**Scientist:** The target is a demethylase from Bacteroidales, with the sequence: MAKVYENKKGFKVIQATRGEMICALSEYGCVGICDSCGSSNCQDGFYIAVLNRWYCSDCFHKWYARAKRYASDEYVENKNFELYKAVLGIY

The starting nanobody, numbered sequentially like the target, is: EVQLLESGGGEVQPGGSLRLSCAASGFTSSIILESWYRQAPGKQREWVSTIHSRGSTHYAESVKGRFTISRDNAKNTLYLQMSSLRAEDTAVYYCAKITVSGRSLSPDLFAYWGQGTLVTVKP

Modelled complex:
């Protein structure tokens, strides 16, 4: 089941498998690849609300290590997070 | 122009029933899910029920077995059938629809909200 991923930096992140994303979005343009590396072989991953992107686990951790939060991103991040929680069945 | 208009609210005795409607027009993007939310005075808006475009339905625990969400595609109308109503169901009820656009694993999503319809269940 997709679930909110708590993290020390405070990013709005949903842990969701490739299959969970495909199941939720299959008729609406989901192509089933990591938005960072383009791989279709990764099963585990994370939706990153501030980027509006799904990354496989390896790409997520590489991004997270260097990522910084900015106040100017907060509105878009929160909007994307609430919408994707609803679509992924997280109420 | 996108429009969502709720109707069917009103005053009812405990144990009674109401059917809410949400008529939609003006959508040009695909709708991925449709939901009812409610907001009681002085409280945060809370999720009530969702119907996915593929037909699956989900309910908050507080309304399971009493409320039924449905959709009439020919009329482009979302419904909430409420029964066994209780005082704690008193709230303004809102319909919401989420559209999807784009072709990535993380397409753009947008939410549209109606203006709300009041349901009052007498003590």
């Amino acid at each position: 089941m997709a679930k909110v991923y708590e993290n020390k930096k405070g990013f709005k992140v949903i842990q969701a498998t490739r299959g969970e994303m495909i199941c939720a979005l299959s008729e609406y343009g989901c192509v089933g690849i990591c938005d960072s590396c383009g791989s279709s072989n990764c099963q585990d991953g994370f939706y990153i609300a501030v980027l509006n992107r799904w990354y496989c686990s390896d790409c997520f951790h590489k991004w997270y290590a260097r990522a910084k939060r900015y106040a100017s991103d907060e509105y878009v991040e929160n909007k994307n997070f609430e919408l994707y929680k609803a679509v992924l069945g997280i109420y | 122009e996108v429009q969502l208009l709720e109707s069917g609210g009103g005053e009812v005795q405990p144990g009674g029933s109401l059917r809410l409607s949400c008529a939609a027009s003006g959508f040009t993007s695909s709708i991925i899910l449709e939901s009812w939310y409610r907001q009681a005075p002085g409280k945060q808006r809370e999720w009530v029920s969702t119907i996915h475009s593929r037909g699956s339905t989900h309910y908050a625990e507080s309304v399971k077995g009493r409320f039924t969400i449905s959709r009439d595609n020919a009329k482009n109308t979302l419904y909430l059938q409420m029964s066994s109503l209780r005082a704690e169901d008193t709230a303004v009820y809102y319909c919401a629809k989420i559209t999807v656009s784009g072709r990535s694993l993380s397409p753009d999503l947008f939410a549209y909200w109606g203006q709300g319809t009041l349901v009052t269940v007498k003590p």

**Colleague:** All structures and binding effects discussed here are predicted rather than measured.

**Scientist:** The first round changes the binder's CDR2: T to Y at position 50 and R to N at position 54. What happens?

**Colleague:** The calculation favors the pair, which becomes the parent. T50 only grazes target Y91, whereas the larger Y50 lies against target G89 and Y91. N54 gives up the salt bridge from R54 to target E27, so the added packing may outweigh that loss.

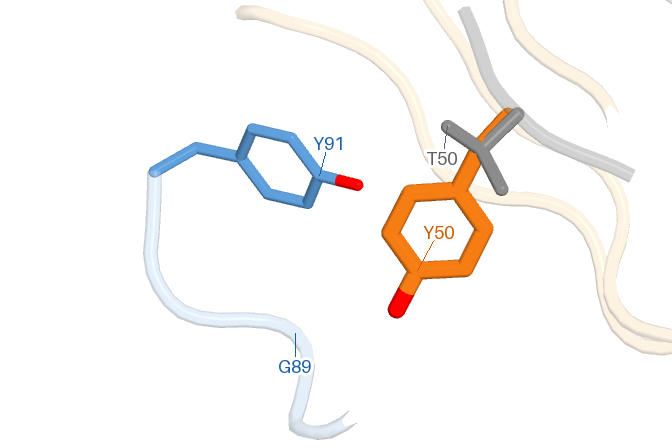
T to Y at binder position 50, with the old side chain gray, the new one orange, and target G89 and Y91 blue. Dashes in these pictures mark polar contacts in a single prediction; the text counts only contacts that most of the models share.

**Scientist:** What about H to F at position 52 with V to W at position 100?

**Colleague:** That is strongly disfavored. In the parent, H52 hydrogen-bonds to the backbone of target A24, and V100 rests against target Y28. Phenylalanine cannot make that bond and tryptophan may crowd the site, but no reliable pose emerges to check this.

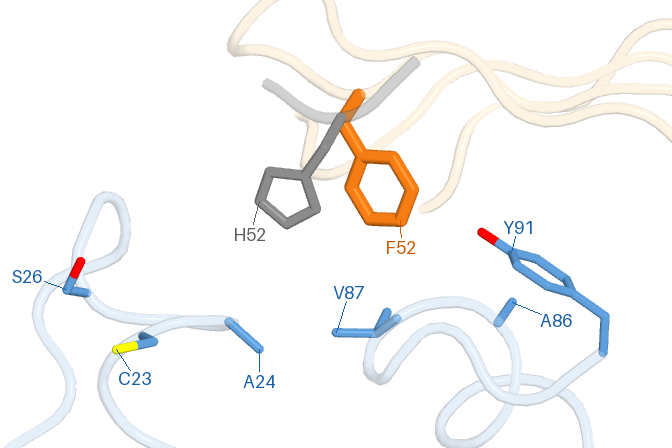
H to F at binder position 52, near target A24 and V87.

**Scientist:** And Y to T at position 50 with P to G at position 107?

**Colleague:** The calculation disfavors it. T50 loses the packing against target G89 and Y91. In CDR3, G107 keeps the backbone hydrogen bond to target Y84 but lacks proline's contact with target L25. Either loss could matter.

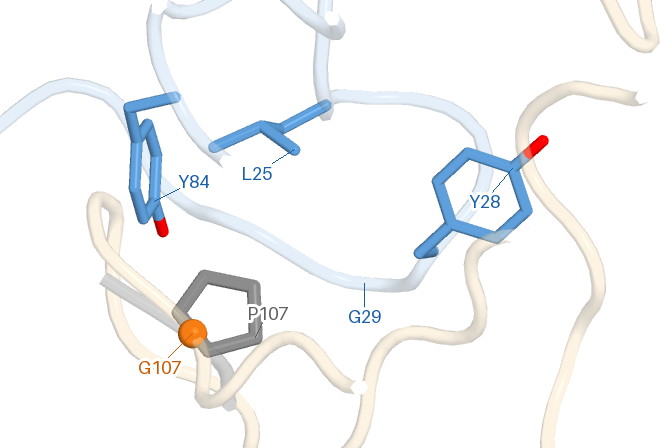
P to G at binder position 107, near target L25 and Y84.

**Scientist:** How do I to E at position 32 and L to D at position 105 fare?

**Colleague:** They are heavily disfavored, with no dependable pose. I32, in CDR1, sits against target L25, Y28 and V87, while L105 meets target I33. Burying carboxylates against these largely nonpolar residues is probably costly.

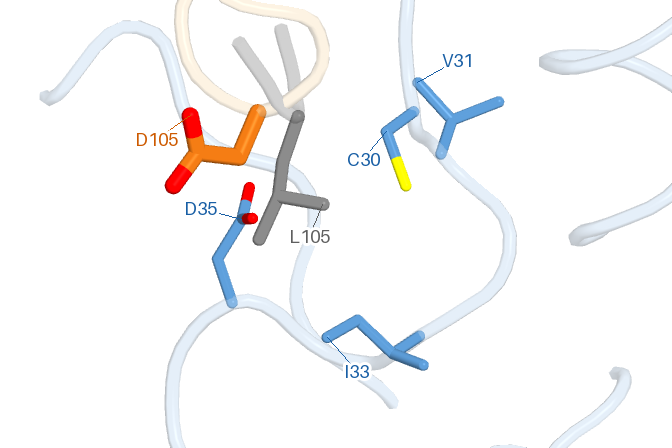
L to D at binder position 105, overlaid on the parent's pose near target I33 and D35.

**Scientist:** What of L to I at position 33 and S to N at position 104?

**Colleague:** The calculation strongly disfavors them. Binder residue 33 shifts from target A86 to V87, and binder I98 loses its own contact with V87. Residue 104 only skims the target either way. Such small shifts don't fully explain the drop.

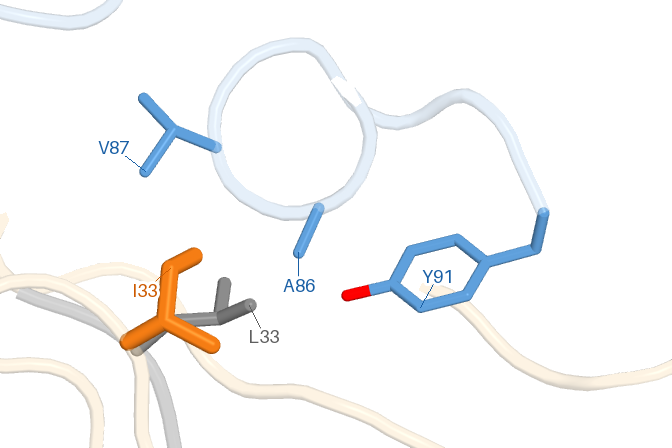
L to I at binder position 33, near target A86 and V87.

**Scientist:** And H to Y at position 52 with S to I at position 104?

**Colleague:** This is disfavored by a wide margin. I104 gains packing with target G29 and a backbone hydrogen bond to C30, but Y52 trades the bond to target A24 for contact with V87. Binder I32 and P107 leave target L25, and binder Y50 moves from target G89 to A86, suggesting a disturbed fit.

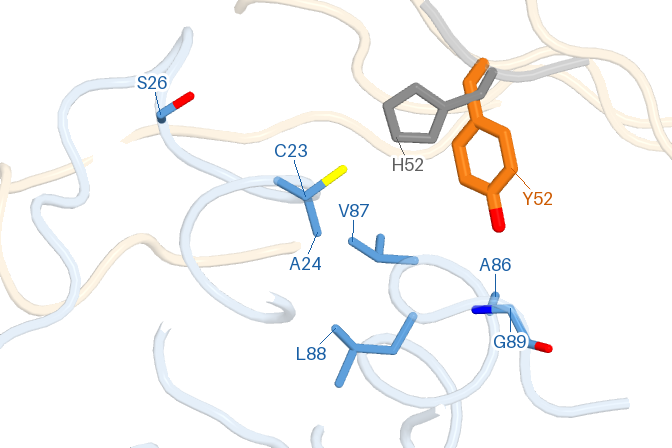
H to Y at binder position 52, near target A24, V87 and G89.

**Scientist:** What follows from N to R at position 54 and L to I at position 109?

**Colleague:** The pair is strongly disfavored and cannot be placed reliably. L109 nestles against target L83, Y84 and V87. Since the starting design accommodates R54, I suspect isoleucine's branching fits that helix poorly.

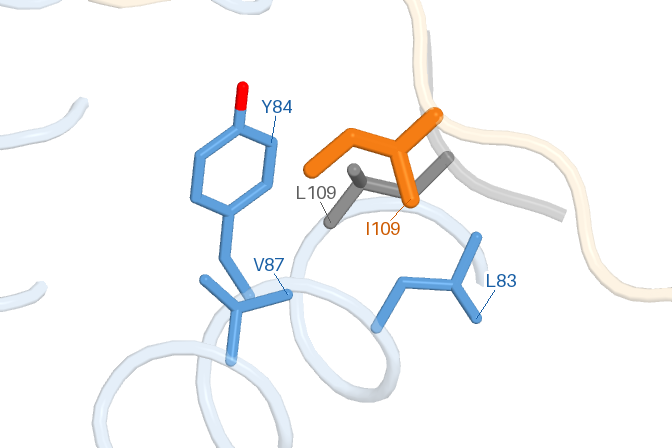
L to I at binder position 109, near target L83, Y84 and V87.

**Scientist:** How about V to Y at position 100 and L to Y at position 105?

**Colleague:** The calculation disfavors them. Y100 still meets target Y28, and Y105 keeps target I33 while adding D35. The contacts alone don't explain the result.

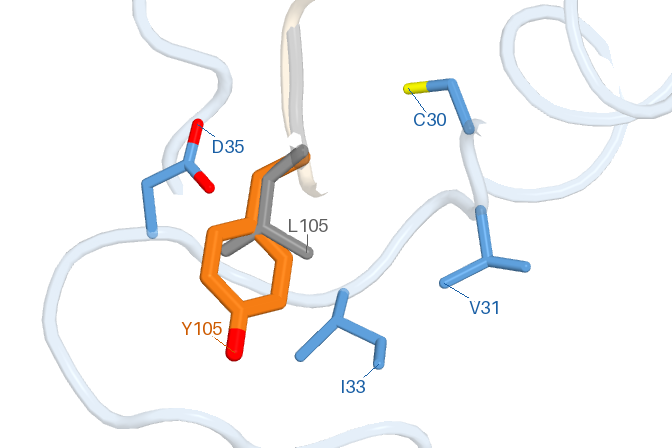
L to Y at binder position 105, near target I33 and D35.

**Scientist:** And I to T at position 32 with L to I at position 33?

**Colleague:** These are disfavored. The smaller, polar T32 gains a backbone hydrogen bond to target Y28 but loses L25 and V87, while I33 swaps target A86 for V87. Binder R103 gains a bond to target Y28, and binder S106 loses one to target W54. The new bonds apparently don't repay the losses.

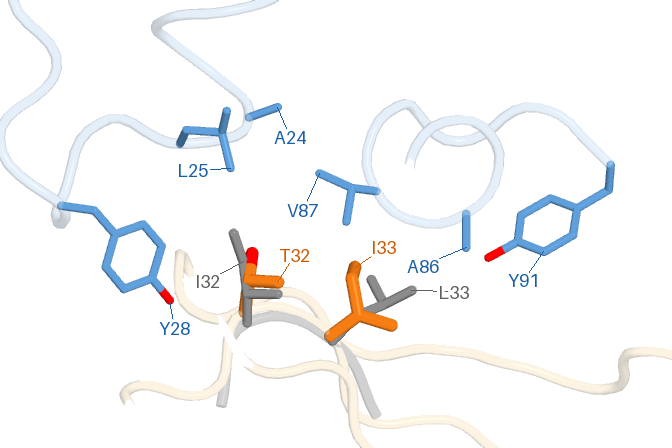
I to T at binder position 32 and L to I at 33, near target L25, Y28, A86 and V87.

**Scientist:** What do L to W at position 105 and L to V at position 109 do?

**Colleague:** The calculation heavily disfavors them and finds no convincing pose. Tryptophan may be too bulky beside target I33, and valine may fit poorly across target L83, Y84 and V87.

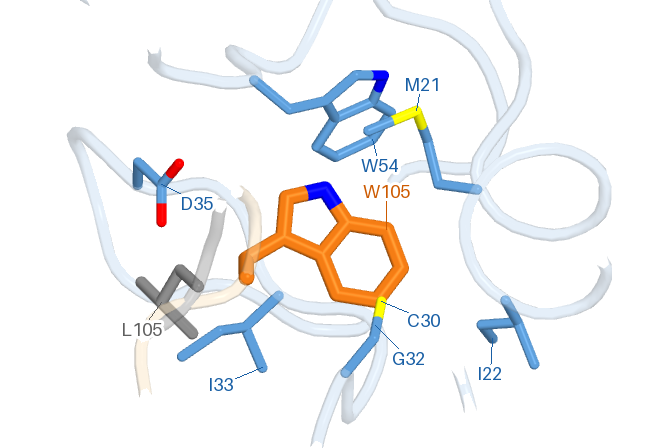
L to W at binder position 105, near target M21, I33 and W54.

**Scientist:** What about H to M at position 52 and S to I at position 106?

**Colleague:** They are neither favored nor disfavored, so the parent stays. M52 loses the bond to target A24. I106 loses bonds to target D35 and W54, but packs broadly against target Y47, N52, R53, W54 and Y84, with a backbone bond to N52. Gains and losses may cancel.

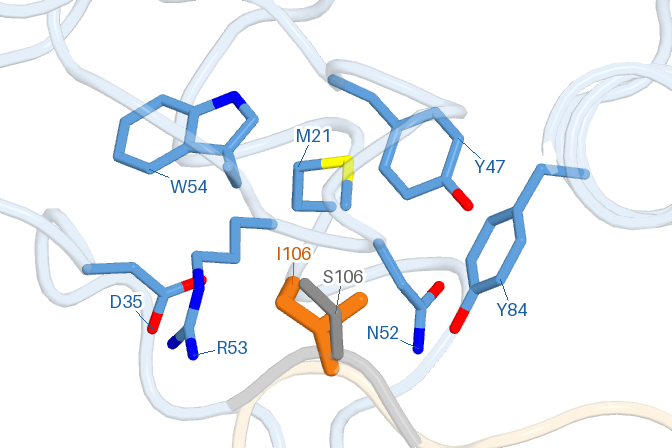
S to I at binder position 106, near target D35, Y47 and W54.

**Scientist:** And R to N at position 103 with F to Y at position 110?

**Colleague:** This pair is favored and becomes the parent. Where R103 merely brushes target Y28, N103 forms a backbone-to-backbone hydrogen bond with target V31, plausibly anchoring CDR3 to that loop. Residue 110 grazes target L83 either way, though its contribution cannot be separated.

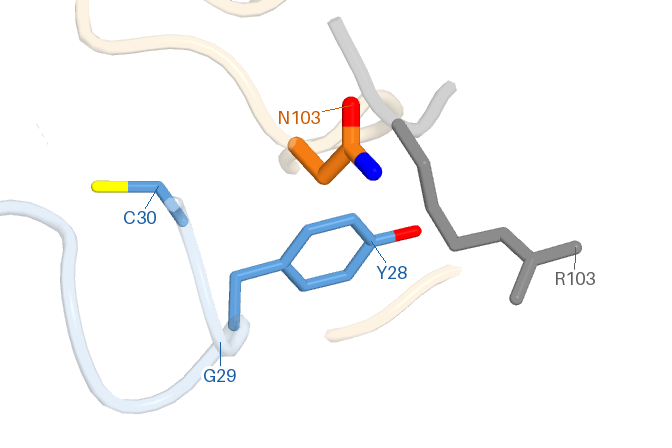
R to N at binder position 103, near target Y28, G29 and C30.

**Scientist:** How do I to Y at position 98 and V to W at position 100 compare?

**Colleague:** They are strongly disfavored, leaving no trustworthy pose. I98 lies against target L83 and V87, and V100 against target Y28. Large rings may overfill spaces suited to compact side chains.

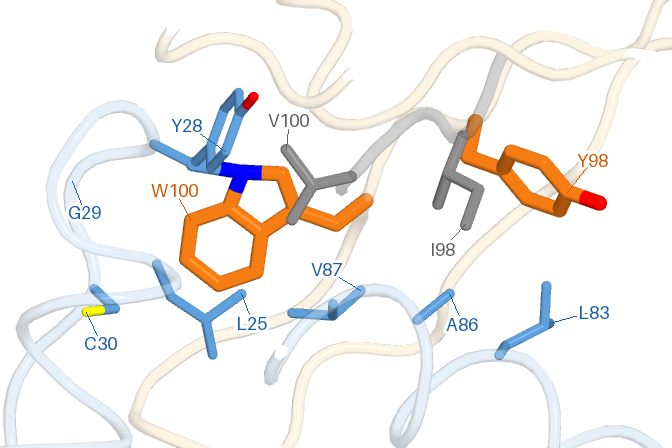
I to Y at binder position 98 and V to W at 100, near target Y28, L83 and V87.

**Scientist:** What of L to G at position 33 with L to I at position 109?

**Colleague:** The calculation disfavors this sharply, and the pose is uncertain. Glycine removes the side chain that meets target A86, while isoleucine reshapes the one facing target L83, Y84 and V87. Both could loosen packing along that helix.

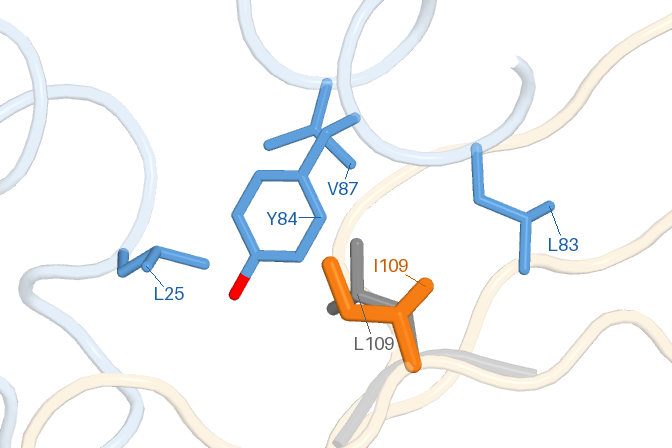
L to I at binder position 109, near target L25, L83, Y84 and V87.

**Scientist:** And H to D at position 52 with V to P at position 100?

**Colleague:** That is heavily disfavored, without a reliable pose. Aspartate puts negative charge where histidine bonds to the backbone of target A24, and proline may distort CDR3 beside target Y28.

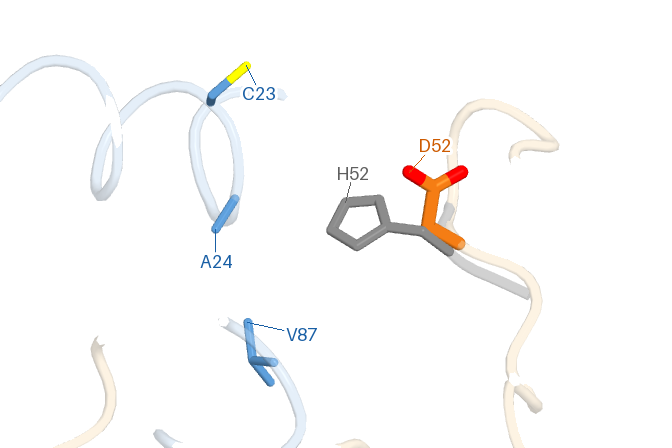
H to D at binder position 52, overlaid on the parent's pose near target C23, A24 and V87.

**Scientist:** What happens with Y to T at position 50 and N to R at position 103?

**Colleague:** The calculation disfavors these reversions. Packing against target G89 and Y91 fades, and the bond to target V31 disappears. Binder L105 also loses target I33, and binder S106 its bond to target N52, suggesting effects that spread along CDR3.

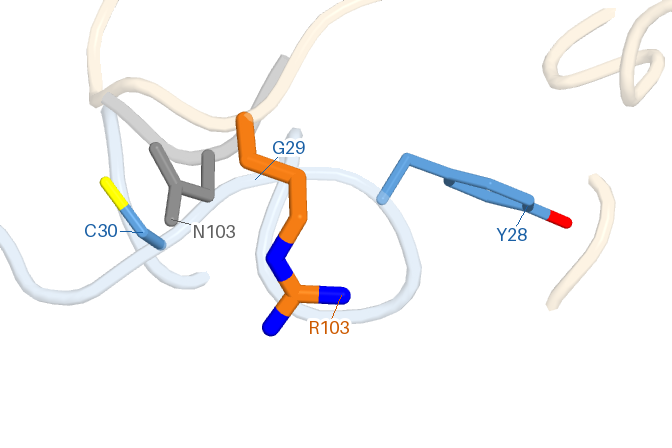
N to R at binder position 103, near target Y28, G29 and C30.

**Scientist:** And H to T at position 52 with V to L at position 100?

**Colleague:** They are strongly disfavored. L100 still meets target Y28, but T52 has no stable contact to replace the bond to target A24. The M52 variant loses that bond without an overall penalty, so its loss may be only part of the explanation.

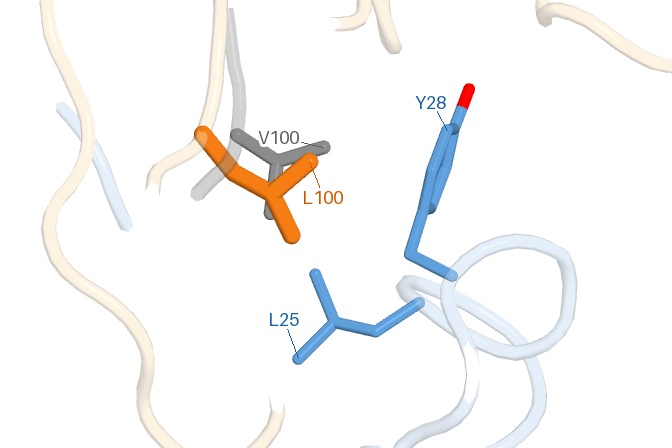
V to L at binder position 100, near target L25 and Y28.

**Scientist:** Which design comes out best overall?

**Colleague:** The one carrying Y50, N54, N103 and Y110 is strongly favored over the start, with moderate confidence in its predicted interface. Its sequence is: EVQLLESGGGEVQPGGSLRLSCAASGFTSSIILESWYRQAPGKQREWVSYIHSNGSTHYAESVKGRFTISRDNAKNTLYLQMSSLRAEDTAVYYCAKITVSGNSLSPDLYAYWGQGTLVTVKP

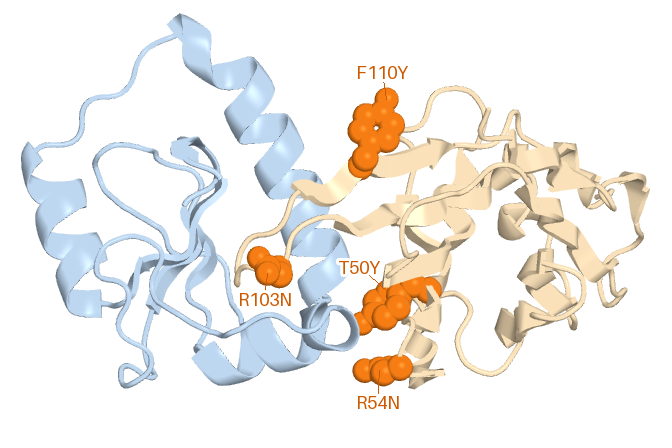
The final complex, with the target pale blue, the binder pale orange and side chains that differ from the start as orange spheres.

**Scientist:** What does this target want from a binder?

**Colleague:** The predictions favor closely fitted nonpolar side chains against its helices: binder I32 and P107 at target L25, binder V100 at target Y28, and binder L33, I98 and L109 along target L83 to V87. Binder L105 sits among target M21, I33 and W54, while the binder's aromatic Y50 reaches target G89 and Y91.

The favored design adds hydrogen bonds from binder H52 and N103 to the target backbone at A24 and V31, and from binder S106 and D108 to target D35 and N52. Position 106 may also accept a hydrophobic side chain.

Because the changes come in pairs, individual preferences remain inferences. The predictions favor avoiding acidic residues at binder positions 32, 52 and 105, large rings at 52, 98, 100 and 105, and shortened or beta-branched replacements for the leucines at 33 and 109.